Client: How does a small helical binder hold on to a surface where exposed aromatic rings lie among acidic and polar groups?

Consultant: It has to cover greasy side chains while accommodating neighbors that would otherwise bond to water. That is the problem at this site, a patch of strands and loops on an ImmA/IrrE family metallo-endopeptidase from Bacillales. All structures and outcomes here are computed predictions, not laboratory measurements.

Client: The target sequence is: MGWIKEKVEGLYKKYNTRNPFTIAKKMNIQVFFWDLPTEIRGFYQYEKRNRFIFINNNLSYEDQLTVCAHELGHAILHTQINTSYMRTNTFLSVNKIEREANRFAAELLIPDSSFEESNNIYEIASLHQVPVELVKLKCEKLF

The starting minibinder, 64 residues long, is: MRRETREILARLERELRDADSPEEVQSALSRGLEALLAAGSSEADLSRALRIAVRFMFRFFFDQ

Predicted complex (target, then binder):
């Protein structure tokens, strides 16, 4: 998973932001907010050489931010693989493609410097407006 | 694929083909997804419905 961190840090150096909505715009990746059932958090689609991110409009901002980062991971790491992000998916998915997108989101949204200021995962999650489970994923050395 | 799921997807595709706006595409997709969920359709079937809707949505972005 070190290669995913290097990819994310390259994006940060290039665009000077960790905001996945801003990065998507700068990369000409289209983002749509659609009214979807709660079972579907979002999805990524590659079609006719275009990259599309669809985010459930009914999610909180915190969840929409996380979904956008996750789908951006697919747009960059798995460009031609169409994926769906279901409510039942956990950050510890056994699916390699989904685990890589979750790692991408964790690396993007939670900089390493966050742990210089705090060892409290709940404070870090609040600071970055992400679920605590994403902070836990960032802390895991096995991924 | 189960017969009920196939019939829902076929109806969805017909409604998407007849849609005259992005709003109508989203409405048709919403109805189709709710029907698929009620029928207990798989995540793959839900994903198929999403991909179908995106294809029909393209005419509103690339209509020259």
């Amino acid at each position: 998973m070190g290669w995913i961190k290097e990819k994310v840090e390259g994006l940060y150096k290039k665009y000077n932001t960790r905001n996945p909505f801003t990065i998507a715009k700068k990369m000409n990746i289209q983002v749509f907010f659609w009214d979807l059932p709660t079972e579907i958090r979002g999805f990524y689609q590659y079609e006719k050489r275009n990259r599309f991110i669809f985010i459930n409009n009914n999610l909180s901002y915190e969840d929409q931010l996380t979904v956008c980062a996750h789908e951006l991971g697919h747009a960059i790491l798995h460009t031609q693989i169409n994926t769906s992000y279901m409510r039942t998916n956990t950050f510890l998915s056994v699916n390699k493609i989904e685990r890589e997108a979750n790692r991408f989101a964790a690396e993007l949204l939670i900089p390493d410097s966050s742990f210089e200021e705090s060892n409290n995962i709940y404070e870090i999650a609040s600071l970055h407006q992400v679920p605590v489970e994403l902070v836990k994923l960032k802390c895991e050395k096995l991924f | 694929m189960r017969r009920e799921t196939r019939e829902i997807l076929a109806r969805l595709e017909r409604e998407l083909r007849d849609a005259d706006s992005p709003e109508e595409v989203q409405s048709a997709l919403s109805r189709g997804l709710e029907a698929l969920l009620a029928a207990g359709s798989s995540e793959a079937d839900l994903s198929r419905a999403l991909r179908i809707a995106v294809r029909f949505m393209f005419r509103f972005f690339f209509d020259q």

Swapping binder Gln26 to Glu would impair recognition of the target. True?

Consultant: Not true; predicted recognition stays about steady. On the binder's second helix, either side chain rests against target Trp34. Glu adds a hydrogen bond to the backbone of target Asp35, without evident benefit, so the starting design stays.

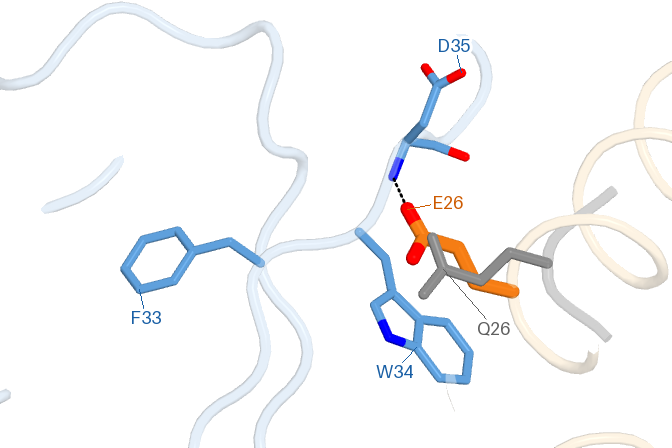
Gln26 to Glu is shown with the old side chain gray, the new one orange, and target Phe33, Trp34 and Asp35 blue. In every panel, a dashed line is a polar contact in that particular model; the text follows the consensus of the predictions, so the two can differ.

Client: What does Leu50 to Asp do to binding?

Consultant: It greatly weakens predicted binding. Leu50, on the third helix, lies against target Ile40 and Phe43, whereas the mutant cannot be placed reliably on the target. Burying a short, charged side chain in that greasy spot is probably too costly.

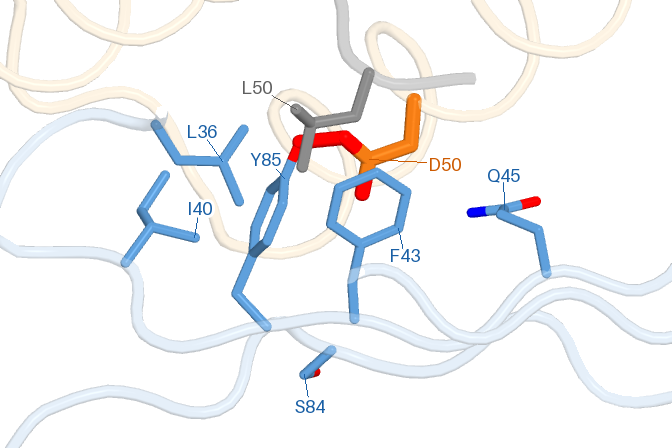
Leu50 to Asp is shown with target Ile40, Phe43, Gln45 and Ser84.

Client: Does the Leu46 to Ile mutant bind less well than the best design so far?

Consultant: No, it is predicted to bind about as well. This third-helix residue trades target Met86 for Ile40, which binder Leu50 stops touching. The hydrophobic contact seems merely redistributed, and Leu46 stays.

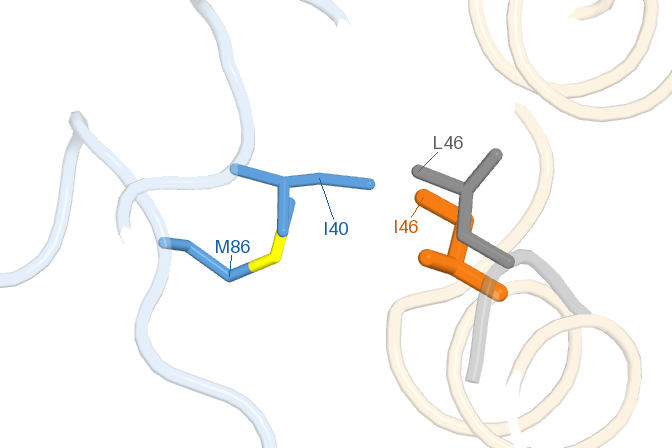
Leu46 to Ile appears beside target Ile40 and Met86.

Client: How does Ser47 to Gly alter recognition?

Consultant: Modelled recognition is essentially unchanged. Ser47, on the third helix, hydrogen-bonds to target Ser84, while Gly makes no lasting contact. That bond looks dispensable, though the swap is not kept.

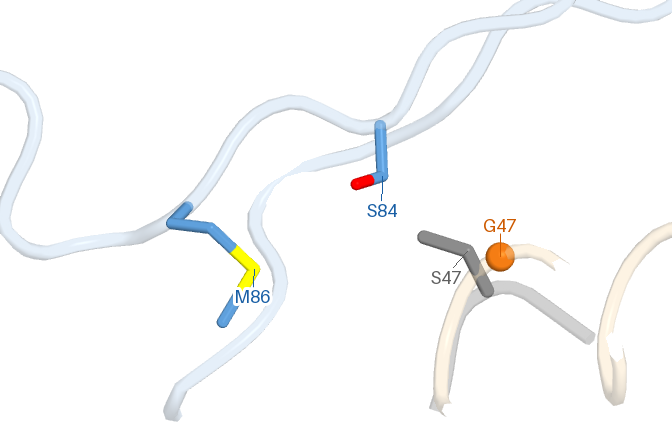
Ser47 to Gly is drawn with target Ser84 and Met86.

Client: Is Glu43 to Ile expected to increase affinity?

Consultant: No; a decrease is expected. Both side chains lean on target Met86 from the third helix, and the other contacts are unchanged, so they do not explain the loss. Glu43 stays.

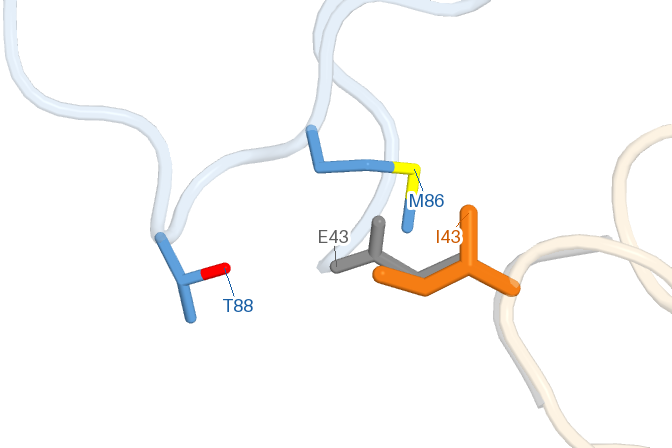
Glu43 to Ile is shown near target Met86 and Thr88.

Client: Leu50 to Tyr would impair recognition. True?

Consultant: True, predicted recognition is impaired. Tyr keeps Leu's contact with target Phe43, loses Ile40, and takes over the hydrogen bond to target Ser84 from binder Ser47. Its rigid ring may fit poorly here, and even a new salt bridge from binder Arg55 to target Glu47 does not compensate.

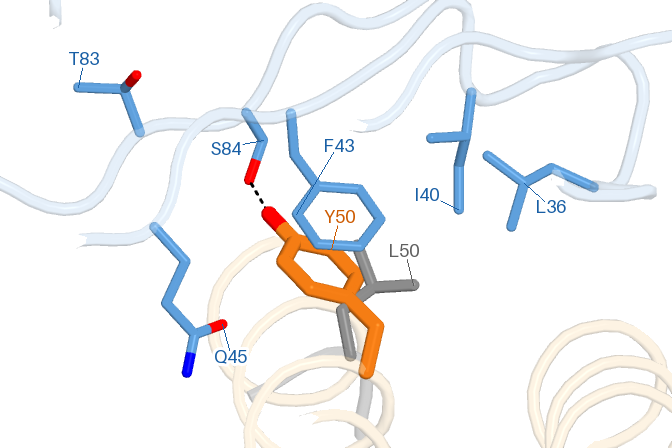
Leu50 to Tyr appears among target Ile40, Phe43, Gln45 and Ser84.

Client: What does Leu50 to Gln do to binding?

Consultant: It strengthens predicted binding, giving a new best design so far. Like Tyr, Gln leaves target Ile40, touches Phe43 and replaces binder Ser47 as the partner of target Ser84. The bond alone therefore cannot explain the gain; plausibly Gln supplies it without Tyr's bulk or Asp's charge. Elsewhere, binder Leu29 reaches target Phe43, and binder Gln26 bonds to the backbone of target Asp35.

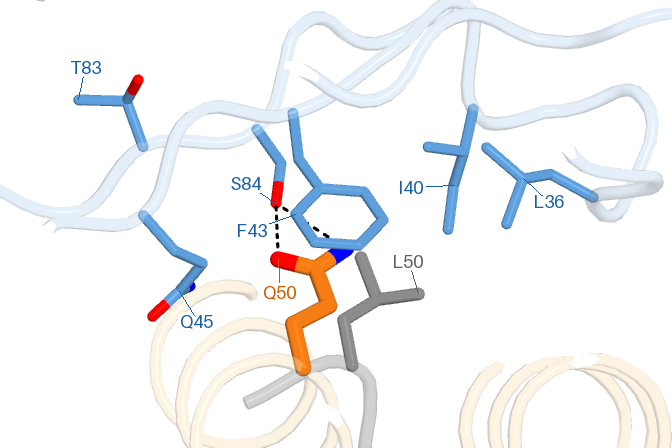
Leu50 to Gln appears among target Ile40, Phe43, Gln45 and Ser84.

Client: With Gln50 carried forward, does the Leu37 to Phe mutant bind less well?

Consultant: Yes, less well in the prediction. From the second helix, Leu37 touches target Pro37 and Glu39. Phe also reaches target Ile40 and Met86, but binder Leu46 loses its hold on Met86. The ring may be displacing a neighbor, so touching more need not mean fitting better.

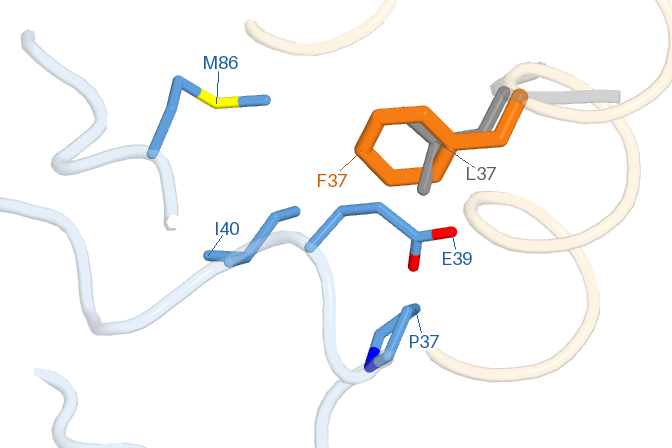
Binder Leu37 to Phe is drawn with target Pro37, Glu39, Ile40 and Met86.

Client: How does Leu33 to Lys alter recognition?

Consultant: Predicted recognition worsens sharply. Leu33, on the second helix, covers Pro37 and Ile40 in a target loop, and with Lys no dependable binding arrangement emerges. Those nonpolar partners likely offer a charged amine nothing in return for the water it sheds.

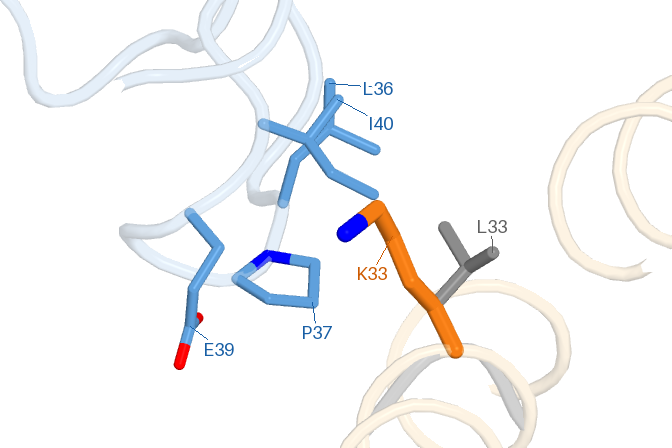
The Leu33 to Lys mutant is overlaid on the earlier design's pose, beside target Leu36, Pro37, Glu39 and Ile40.

Client: Is Gln26 to Met expected to increase affinity?

Consultant: No; a large decrease is expected. Met still lies against target Trp34 and adds Phe54, but gives up the hydrogen bond to the Asp35 backbone. Binder Leu29 also leaves target Trp34. Although binder Ser30 picks up a bond to that backbone, position 26 appears to need a polar tip of its own.

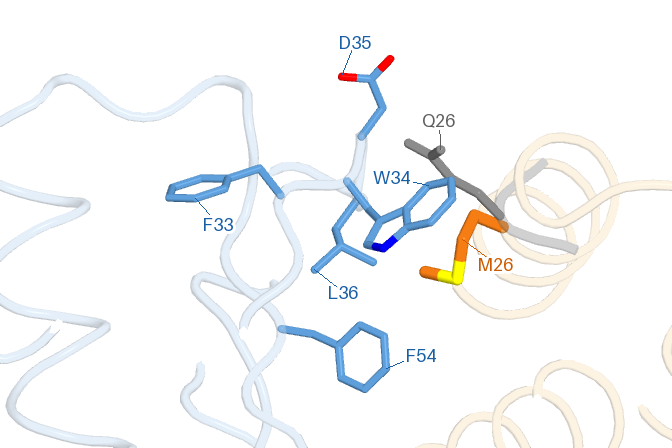
Gln26 to Met is shown with target Trp34, Asp35 and Phe54.

Client: Val54 to Thr would impair recognition. True?

Consultant: True, according to the prediction. Val54, on the third helix, nestles among Gln45, Glu47, Phe52 and Phe54 on the target's strands, and Thr retains only Gln45 and Phe52. The shapes are similar, so replacing a methyl with a hydroxyl beside aromatic rings is the likely cost.

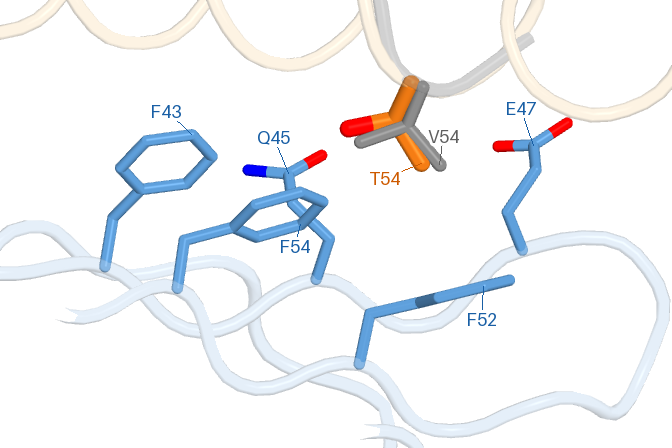
Binder Val54 to Thr appears with target Gln45, Glu47, Phe52 and Phe54.

Client: What does Ser47 to Tyr do to binding?

Consultant: It weakens modelled binding. In this design Ser47 only grazes target Gln45 and Asn82, while Tyr presses against target Thr83 and Ser84. Given the earlier tolerance of Gly, this position may simply suit small residues. Ser47 stays.

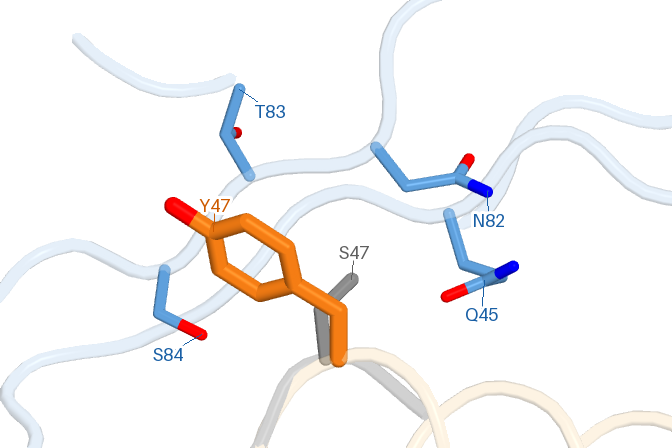
Ser47 to Tyr is drawn beside target Gln45, Asn82, Thr83 and Ser84.

Client: Now that Gln50 is present, does the Gln26 to Glu mutant bind less well than the best design so far?

Consultant: No, it is predicted to bind better, and the swap is kept. Both residues touch target Trp34 and bond to the Asp35 backbone. Elsewhere, binder Ser30 gains a bond to that backbone and binder Phe58 meets target Asn50, but both also happen with Met26, so the contacts do not readily explain the gain. The same swap was neutral earlier, suggesting that its value depends on the surrounding design.

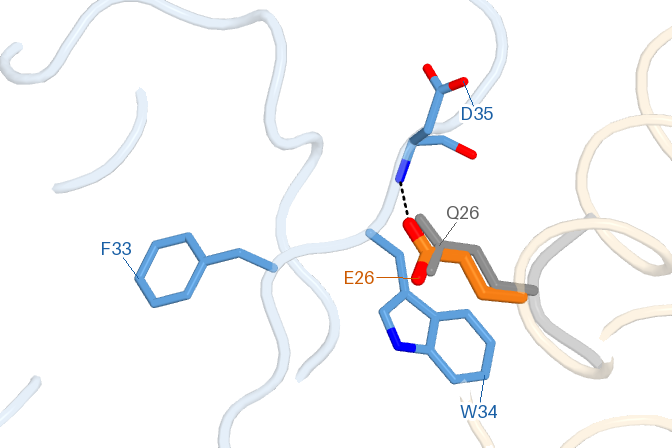
Gln26 to Glu is shown beside target Phe33, Trp34 and Asp35.

Client: With Glu26 in place, how does Leu37 to Phe alter recognition?

Consultant: Predicted recognition worsens again. Phe once more extends beyond target Pro37 and Glu39 to Ile40 and Met86, while binder Leu46 loses target Met86. The repeat supports the idea of crowding.

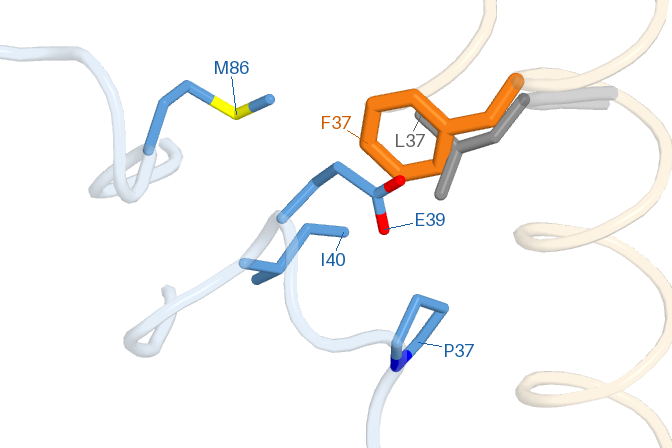
Binder Leu37 to Phe appears with target Pro37, Glu39, Ile40 and Met86.

Client: Is Glu26 to Trp expected to increase affinity?

Consultant: No; a steep drop is expected. The new ring touches target Trp34, but the bond to the Asp35 backbone disappears, and binder Met57 loses target Phe32. As with Met26, hydrophobic contact seems a poor substitute for the polar tip.

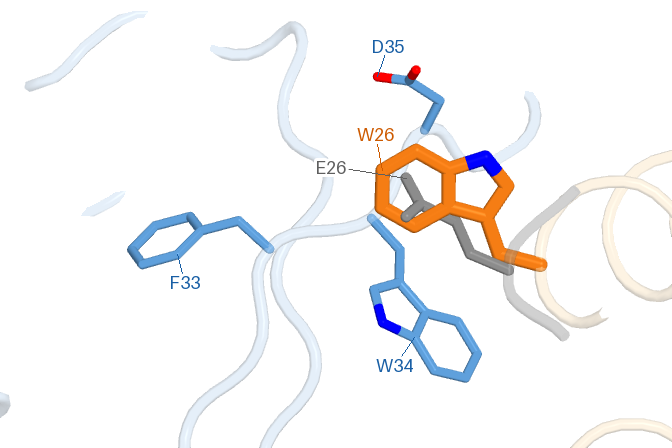
Glu26 to Trp is drawn with target Phe33, Trp34 and Asp35.

Client: Ser30 to Lys would impair recognition. True?

Consultant: Not true; predicted recognition improves, and this becomes the best design so far. Ser30, on the second helix, bonds to the backbone of target Asp35. Lys instead lies along target Asp35, Leu36 and Pro37 and forms a salt bridge with Asp35. Its long chain and complementary charge probably outweigh the loss of the bridge between binder Arg55 and target Glu47.

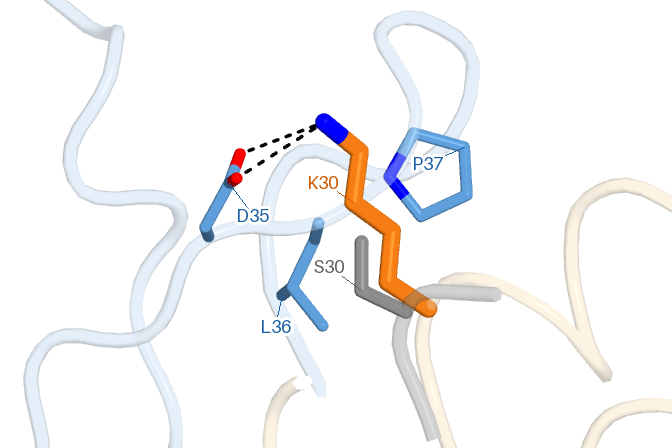
Ser30 to Lys is shown with target Asp35, Leu36 and Pro37.

Client: What does Met57 to Leu do to binding?

Consultant: Nothing notable; computed binding holds steady. Both side chains meet target Phe32 and Trp34 from the third helix, and Leu adds target Phe54. Either hydrophobic residue seems adequate, and Met57 stays.

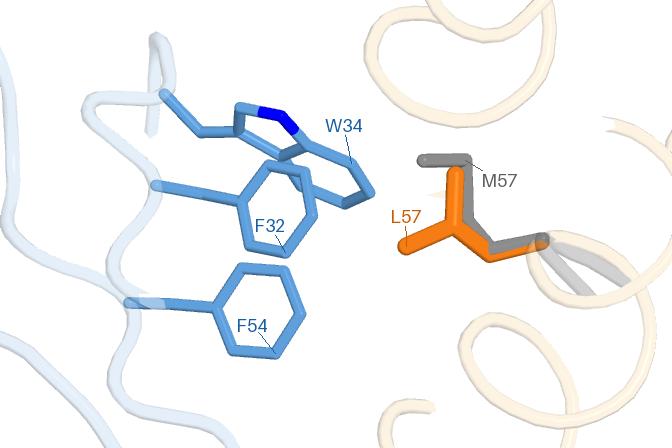
Met57 to Leu appears beside target Phe32, Trp34 and Phe54.

Client: Does the Arg3 to Pro mutant bind less well?

Consultant: No, about as well in the prediction. Neither residue makes sustained contact with the target from the first helix, and proline is often tolerated near a helix's start. Binder Arg55 regains its bridge to target Glu47 without clear benefit, and Arg3 stays.

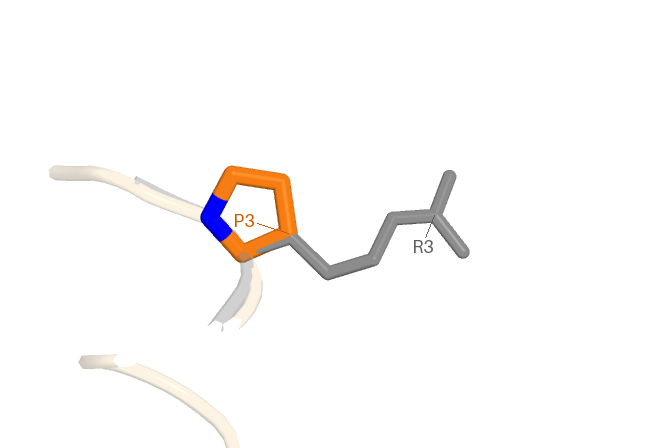
Arg3 to Pro is shown with no target residue near enough to draw.

Client: Which design is best overall?

Consultant: The one combining Leu50 to Gln, Gln26 to Glu and Ser30 to Lys. It is predicted to bind far better than the start, with a confidently modelled interface. Its sequence is: MRRETREILARLERELRDADSPEEVESALKRGLEALLAAGSSEADLSRAQRIAVRFMFRFFFDQ

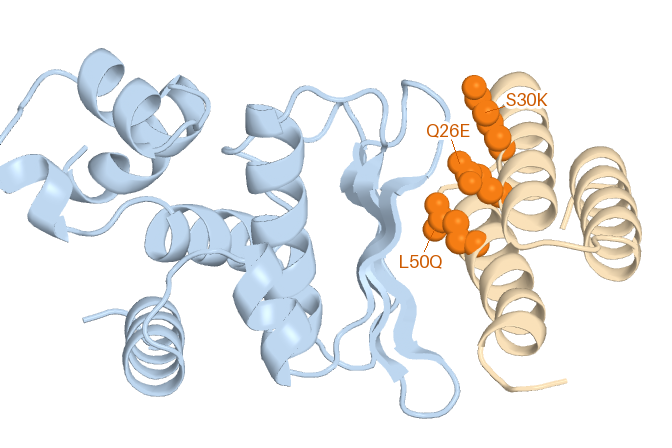
The whole final complex shows the target in pale blue, the binder in pale orange, and side chains that differ from the start as orange spheres.

Client: So what does this target want from a binder?

Consultant: Along the binder's second helix, the predictions favor Glu26 against target Trp34 and the Asp35 backbone, Lys30 pairing with target Asp35, and leucines at 33 and 37 over the loop around target Pro37. On the third helix, they favor slim, neutral Gln50 between target Phe43 and Ser84, nonpolar Val54 against the aromatic strands, and a small residue at 47. Binder positions 46 and 57 accept the similar hydrophobic residues tried. Binder Leu29, Arg51 and Phe58 also line the interface, but their preferences are untested.

The predictions argue most strongly against Lys at binder position 33, Asp at 50, and Met or Trp at 26. They also disfavor aromatic bulk at 37, 47 and 50, Thr at 54 and Ile at 43. Overall, they favor modestly sized hydrophobic side chains on the greasy patches, with polar tips placed where the target offers a partner.